# Designing a nanobody against a DUF2203 protein

The target is a DUF2203 domain-containing protein from Nitrospinota: MVANKKFFTVTEANSLIPRLLIDIPKIQKLSERLETDFPDVAQARRNAHLNGGSMHGAEYLRVAKVFQSMIKDLEEKGCILKGIEHGLVDFLGLIEGREVYLCWKLPEQKIEFWHDINGGFAGRRKIQPGDIQEPEPE

The starting nanobody, numbered sequentially like the target: QVQLVESGGGLVQPGRSLRLSCAASGYINIRIYAAWYRQAPGKQRELVASITYYGSTNYADSVKGRFTISRDNGKNTVYLQMNSLKPEDTAVYYCNVNDNPYWGQGTQVTVSS

Structure prediction before any mutation:
């Protein structure tokens, strides 16, 4: 595990947006499939201690594994998925030396907003020209 | 609509421990991101700890080494273990899931001799 935090510049975060525009909708559809396409599995899982676990959900488990793998891939890249329904993704960044979240929401084409670590999507602010810093070599 | 119920607060002496719980009720999809915030009277709400789906954590500097966030996905519950409590930890503590704009009533933690 790396001991140092990874901070994104706007440029670095923007390089991931094309992939997010593809992957977040896929994650949303997988989430919907898990909720709706396996009603006997979903019902059994809600009542597992009562129903004895008679589910035969090899397909459910396969879909769940793909879903989980896509979430893991996002987190390994440093994307902080905060909400599936609206496609909210944050990136840890710095503005004027302060830790912030660079804030993206599907289907925005680039990073245009940030919010305080203590805030959330509702408190996001537009990035000003003087806020942007270029990538530094590691 | 998701309702979050915080519990586990109380009045304790400095140096003691408390464990806060955040249980979700109502309709819960997948809890991708969870966080604990706190707010003392007259202060702005601040992030205390957060945890992602695969367990990456973040902590406020003031609580690092003393507080631990964790989750139990089987029980749909998020915890905050608070050790070595100090008077400045006195606040109402709130749980938030998936950056939800709705806040519960929170749980009061008071650290006083």
């Amino acid at each position: 595990m790396v001991a140092n935090k990874k901070f994104f510049t706007v440029t670095e975060a923007n390089s991931l947006i094309p992939r997010l525009l593809i992957d977040i909708p896929k994650i949303q559809k997988l989430s919907e499939r898990l909720e709706t396409d396996f009603p006997d599995v979903a019902q059994a899982r809600r009542n597992a201690h009562l129903n004895g676990g008679s589910m035969h959900g090899a397909e459910y488990l396969r879909v769940a594994k793909v879903f989980q793998s896509m979430i893991k891939d996002l987190e390994e890249k440093g994307c902080i998925l905060k909400g599936i329904e609206h496609g909210l993704v944050d990136f840890l960044g710095l503005i004027e030396g302060r830790e912030v979240y660079l804030c993206w929401k599907l289907p925005e084409q680039k990073i245009e907003f940030w919010h305080d670590i203590n805030g959330g999507f509702a408190g996001r602010r537009k990035i000003q020209p003087g806020d942007i810093q270029e990538p530094e070599p590691e | 609509q998701v309702q979050l119920v915080e519990s586990g607060g109380g009045l304790v002496q400095p140096g003691r421990s408390l464990r806060l719980s955040c249980a979700a009720s109502g309709y819960i999809n997948i809890r991708i991101y969870a966080a604990w915030y706190r707010q003392a009277p007259g202060k702005q709400r601040e992030l205390v700890a957060s945890i992602t789906y695969y367990g990456s954590t973040n902590y406020a500097d003031s609580v690092k080494g003393r507080f631990t966030i964790s989750r139990d996905n089987g029980k749909n519950t998020v915890y905050l273990q608070m050790n070595s409590l100090k008077p400045e930890d006195t606040a109402v503590y709130y749980c938030n899931v998936n950056d939800n704009p709705y806040w519960g009533q929170g749980t009061q933690v008071t650290v006083s001799s």

All structures and binding effects here are computed, and none has been tested by experiment.

## Variant 1

Q: The binder's Y33, in CDR1, lies against target I80 and K82, while Y53, in CDR2, meets target Q68, I71 and E75. What do Y33R and Y53M do?

A: Computed binding drops sharply, and the model finds no reliable placement. Losing two rings probably removes important packing, and R33 may also be repelled by K82.

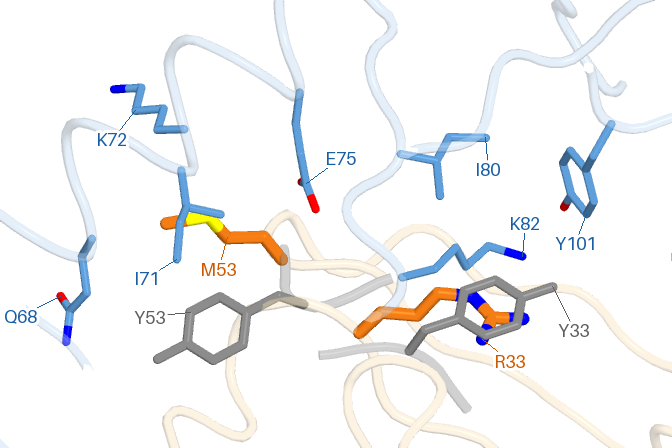
Y53M and Y33R with target Q68, I71, I80 and K82, showing old side chains in gray, new ones in orange and the target in blue. Each close-up shows one of several predicted models, with close polar atoms joined by dashes; a bond that most other predictions lack is treated as absent in the text.

## Variant 2

Q: I30 in CDR1 rests on target F67, Y53 on Q68 and I71, and G55 in CDR2 grazes E75. How do I30D, Y53D and G55E fare?

A: They are strongly disfavored by the calculation, which cannot settle on a complex. Acids likely suit neither the nonpolar F67 and I71 nor the negative E75.

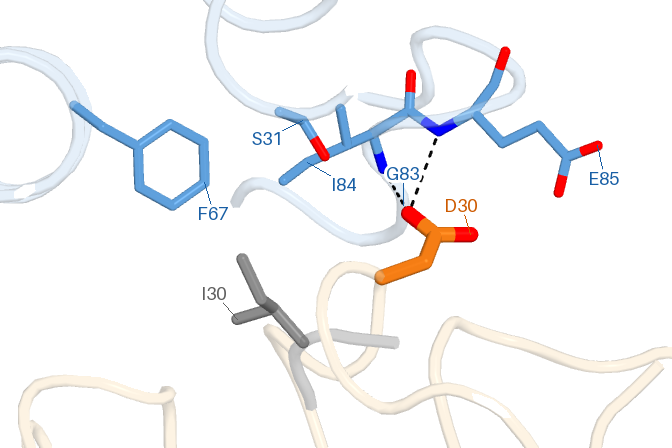
I30D with target S31, F67 and I84.

## Variant 3

Q: In CDR2, T52 hydrogen-bonds to target E75, Y53 covers Q68 and I71, and Y54 spans Q68, I71, K72 and E75. What follows from T52G, Y53H and Y54S?

A: The predicted loss is large, with no dependable pose. Removing T52's hydroxyl and shrinking both tyrosines probably leaves little to hold this target helix.

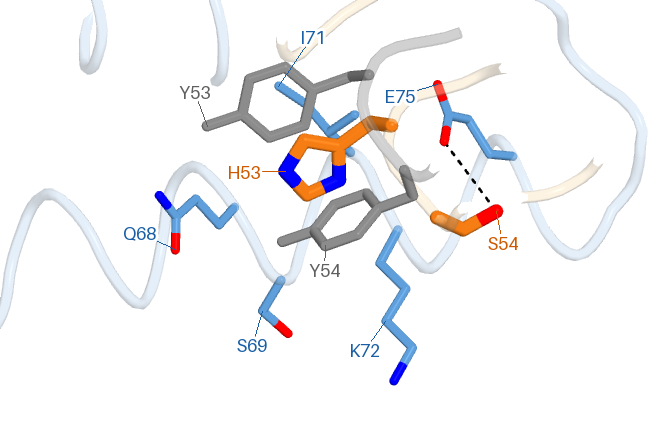
Y53H and Y54S with target Q68, I71, K72 and E75.

## Variant 4

Q: N29 in CDR1 brushes target E35, and Y54 hydrogen-bonds to the backbone of target Q68. How do N29Y and Y54F compare?

A: Computed binding goes up, making this the best design so far. Y29 has no stable contact. F54 gives up the Q68 bond but keeps its packing and its backbone bond to E75, suggesting that the hydroxyl is dispensable. The contacts do not explain the gain itself.

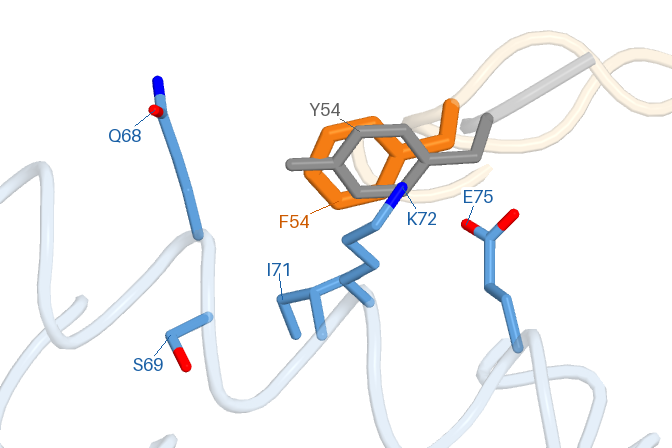
Y54F with target Q68, I71, K72 and E75.

## Variant 5

Q: I28 in CDR1 touches target E35, Y33 lies on I80 and K82, and N100 in CDR3 has no lasting contact. What about I28L, Y33F and N100R?

A: The prediction is about level, so none is kept. L28 reaches target V41 and Y60, F33 preserves the tyrosine's contacts, and R100 forms a salt bridge with target E85. That bridge may add little because exposed charges are already well solvated.

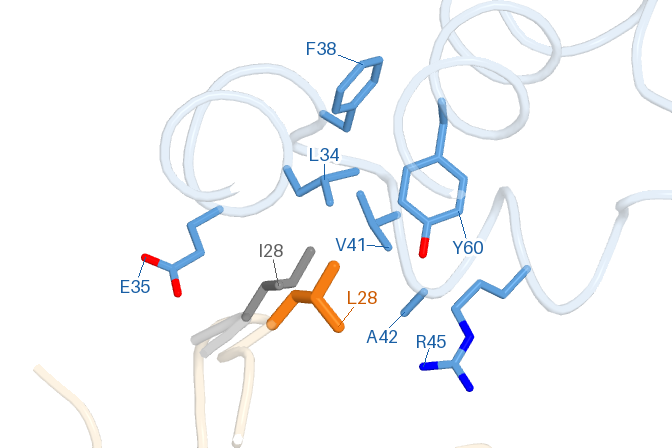
I28L with target E35, V41 and Y60.

## Variant 6

Q: I28 touches target E35, I32 in CDR1 nestles among I71, L81, K82 and I84, and N58 in CDR2 skims Y101 and I117. What do I28R, I32Y and N58S bring?

A: The variant comes out far behind in the prediction. R28 only grazes target P39 and V41, S58 has no steady partner, and Y32 retains just I84. Tyrosine is probably too bulky for the isoleucine's niche.

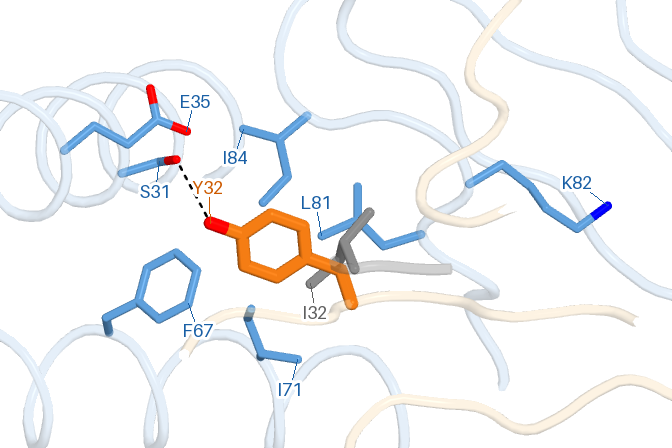
I32Y with target I71, L81, K82 and I84.

## Variant 7

Q: Y29 has no stable contact, and F54 covers the target helix around I71. D99 in CDR3 touches target L88 and hydrogen-bonds to the backbones of K82 and F121. How do Y29R, F54R and D99Y perform?

A: They are greatly inferior by the score, and the placement is uncertain. R54 would put positive charge near target K72, and Y99 might crowd the backbone pairing.

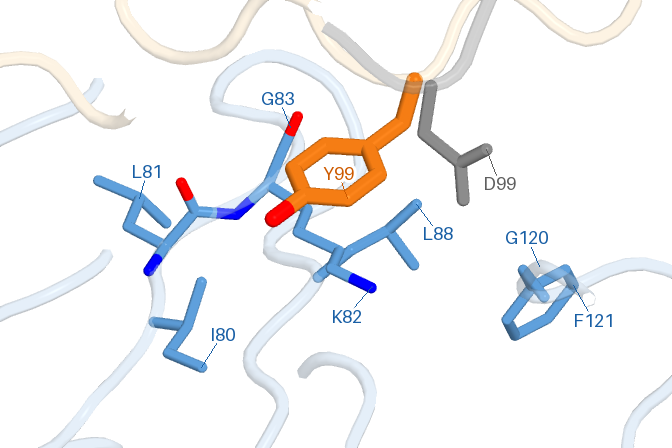
D99Y, overlaid on the earlier design's pose, with target K82, L88 and F121.

## Variant 8

Q: I28 meets target E35, S56 in CDR2 brushes E75, and D99 pairs with the backbone of K82. What comes of I28L, S56T and D99Q?

A: The result is a predicted gain, and all three carry forward. L28 adds target L34, while T56 remains peripheral. Q99 loses the bond to target F121 but keeps the K82 pairing and L88 contact, and now also lies along K82. The extra packing may account for the gain, though I28L also appeared in the level variant 5.

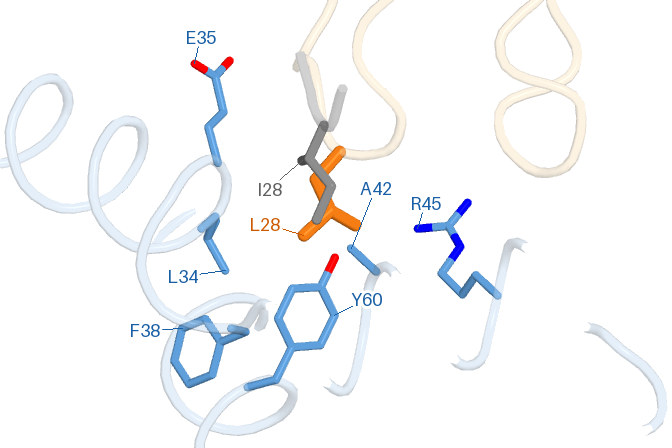
I28L with target L34 and E35.

## Variant 9

Q: L28 sits against target L34 and E35, Y29 skims E35, and Y33 covers I80 and K82. Where do L28M, Y29F and Y33D lead?

A: Computed binding falls steeply, and no convincing complex emerges. Y33D is the most drastic substitution and a plausible cause, since aspartate cannot replace a ring over I80.

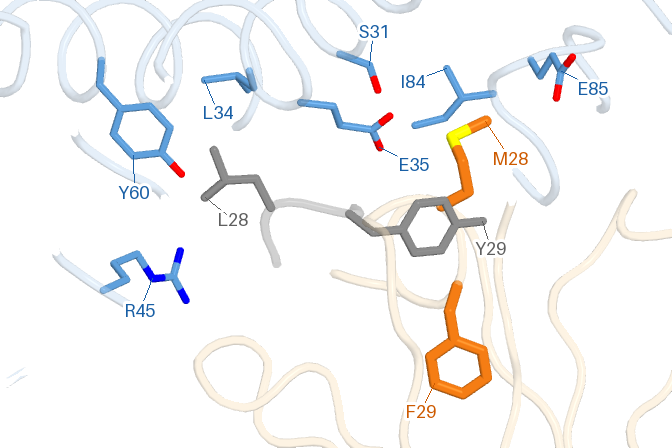
L28M and Y29F, overlaid on the earlier design's pose, with target L34, E35 and Y60.

## Variant 10

Q: Y33 rests on target I80 and K82, and N98 in CDR3 lightly touches K82 and G83. How does the design respond to Y33R and N98F?

A: The calculation heavily disfavors it and yields no trustworthy pose. As in variant 1, arginine may be a poor neighbor for K82, though F98 could also crowd the site.

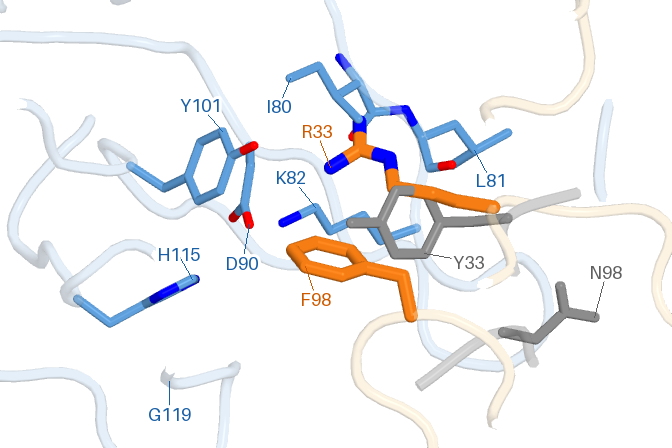
N98F and Y33R, overlaid on the earlier design's pose, with target I80, L81 and K82.

## Variant 11

Q: Y27 in CDR1 contacts target A42, L28 meets L34 and E35, and Y53 hydrogen-bonds to Q68 while covering F67 and I71. What is the effect of Y27S, L28R and Y53F?

A: Computed binding is essentially unchanged, and none is retained. S27 loses contact, but R28 bonds to the backbone of target E35 and lies against P39 and V41, perhaps compensating. F53 keeps the ring's packing without the Q68 bond.

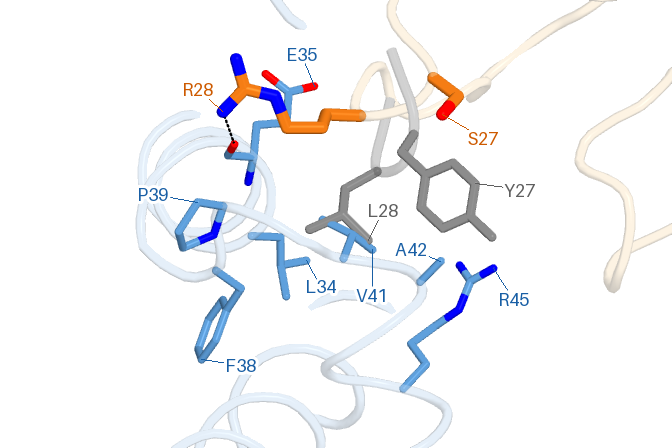
L28R and Y27S with target E35, P39, V41 and A42.

## Variant 12

Q: Neither R31 in CDR1 nor P101 in CDR3 consistently touches the target, while Y33 covers its I80 and K82. What do R31I, Y33F and P101S yield?

A: This variant is superior by the score and becomes the best design so far. F33 keeps the same partners, I31 and S101 gain none, and L28 leaves target L34. These contacts offer no explanation, although altered loop shape is a possibility.

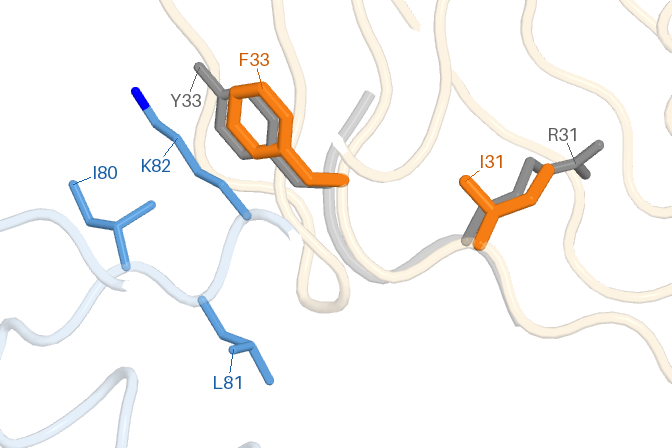
Y33F and R31I with target I80, L81 and K82.

## Variant 13

Q: F33 lies over target I80 and K82, and Q99 pairs with the K82 backbone beside L88. How do F33M and Q99R compare?

A: Computed binding goes down. M33 loses I80, while R99 loses the backbone bond and brings its positive charge close to K82. The binder's I32 also trades target I71 for F67. Thinner packing and repulsion probably both contribute.

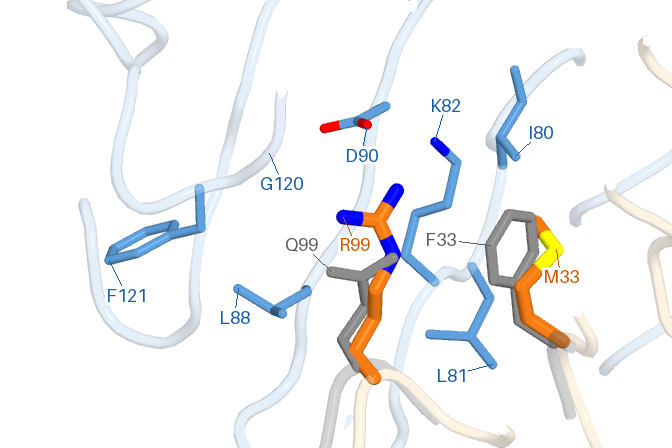
Q99R and F33M with target I80, K82 and L88.

## Variant 14

Q: Y29 grazes target E35, I30 fits among S31, L34, E35 and F67, and F33 covers I80 and K82. What happens with Y29L, I30K and F33Q?

A: A large predicted loss follows. L29 has no stable partner, K30 merely brushes E35, and Q33 keeps only K82. The binder's L28 and I32 lose contacts too, suggesting that polar side chains at these nonpolar spots loosen CDR1 as a whole.

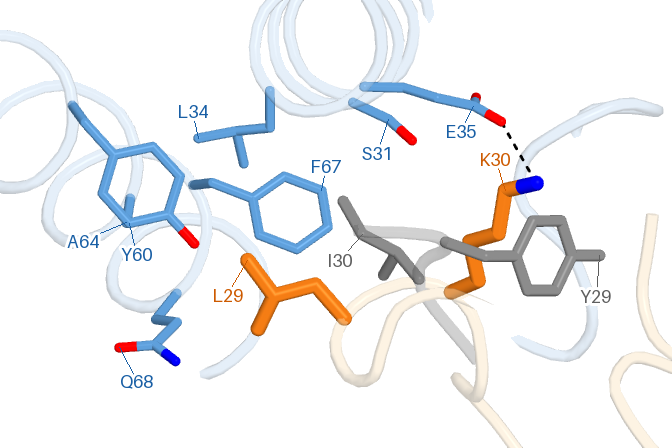
I30K and Y29L with target L34, E35 and F67.

## Variant 15

Q: L28 now reaches target F38, A42 and Y60, and I32 contacts I71 and the stretch from L81 to I84. What do L28V and I32V change?

A: The pair comes out behind in the prediction. V28 only skims target E35, and V32 retains just L81 and I84. Valine is hydrophobic but seems too short to fill these spaces.

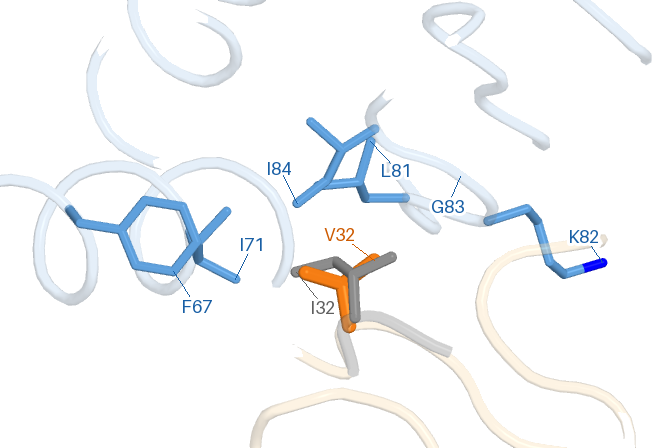
I32V with target I71, L81 and I84.

## Variant 16

Q: L28 rests on target F38, A42 and Y60, Y29 brushes E35, and F33 covers I80 and K82. How do L28I, Y29F and F33R fare?

A: They are far inferior by the score, and the nanobody docks differently. I28 meets target L61, F29 grazes Y60, and R33 forms a salt bridge with E85. Earlier designs accommodated I28, so losing the ring at 33 is the likelier cause.

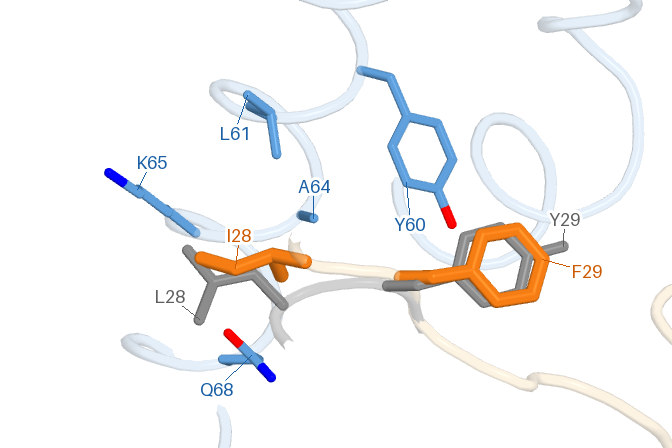
L28I and Y29F, with the old binder overlaid on the new pose, beside target Y60 and L61.

## Variant 17

Q: Y27 now lies along target R45 and R46, F33 covers I80 and K82, and Y53 meets F67, Q68, I71 and E75. What results from Y27W, F33M and Y53F?

A: Computed binding declines sharply. W27 keeps its contacts, but M33 loses I80 and F53 loses its hydrogen bonds. The bonds from T52 and F54 to target E75, and from Q99 to K82, also disappear. Since variant 11 tolerated Y53F, suspicion falls on M33 or the combination.

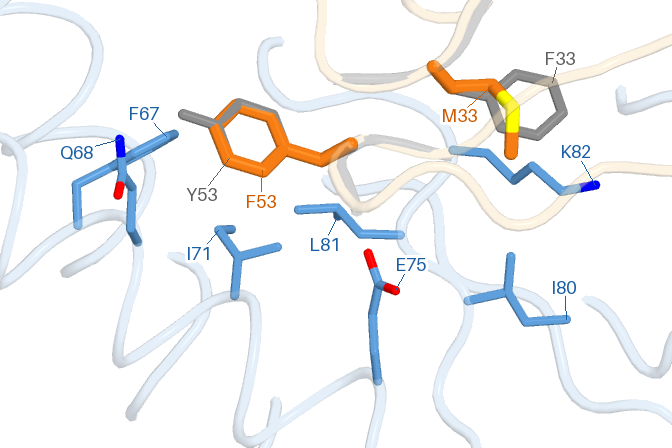
Y53F and F33M with target Q68, E75, I80 and K82.

## Variant 18

Q: T52 hydrogen-bonds to target E75, Y53 covers F67, Q68 and I71, and N98 skims K82 and G83. What do T52R, Y53G and N98S do?

A: The calculation strongly disfavors them, and the pose shifts. R52 forms a salt bridge with E75 and touches target I80, S98 bonds to target E85, and G53 keeps only its backbone bond to E75. The new polar contacts apparently cannot replace the ring's packing.

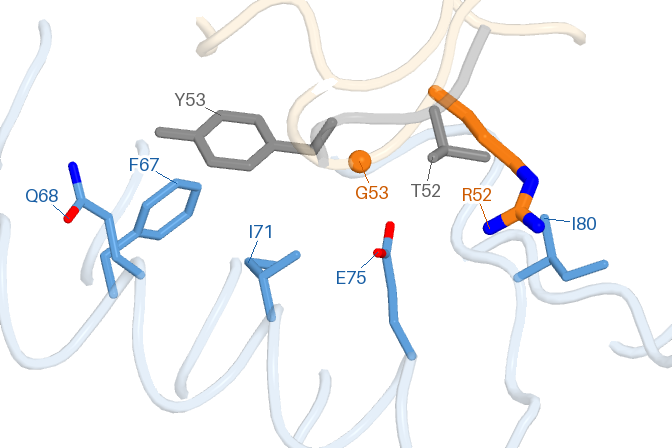
Y53G and T52R with target F67, Q68, I71 and E75.

## What the predictions favor

The best design overall is variant 12, which carries I28L, N29Y, R31I, Y33F, Y54F, S56T, D99Q and P101S. Its modeled interface is confident, and its computed binding is far above that of the start.

Its sequence is: QVQLVESGGGLVQPGRSLRLSCAASGYLYIIIFAAWYRQAPGKQRELVASITYFGTTNYADSVKGRFTISRDNGKNTVYLQMNSLKPEDTAVYYCNVNQNSYWGQGTQVTVSS

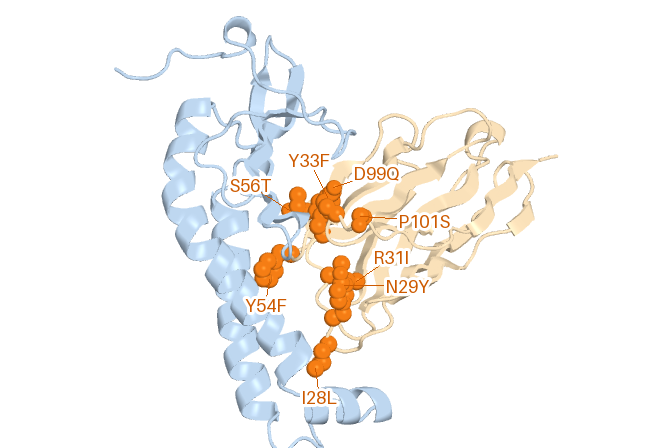
The final complex, with the target pale blue, the binder pale orange and side chains that differ from the start as orange spheres.

Substitutions always came in groups, so single-position preferences are inferences. In CDR1, the predictions favor isoleucine at 30 against target L34 and F67, isoleucine at 32 among I71, L81 and I84, and an aromatic ring at 33 over I80 and K82. Y27 lies along target R45 and R46, and L28 reaches F38, A42 and Y60, though these two positions appear more forgiving.

In CDR2, they favor rings at 53 and 54 along the target helix from F67 to E75, with T52 and the loop's backbone hydrogen-bonding to E75. In CDR3, glutamine at 99 suits pairing with the backbone of target K82 while touching L88.

The predictions argue against charges at 30, a smaller or much bulkier side chain at 32, loss of the rings at 33, 53 or 54, and positive charge beside target K82. No variant with a new salt bridge comes out ahead, so preserving close nonpolar packing and the existing backbone hydrogen bonds looks the more promising course.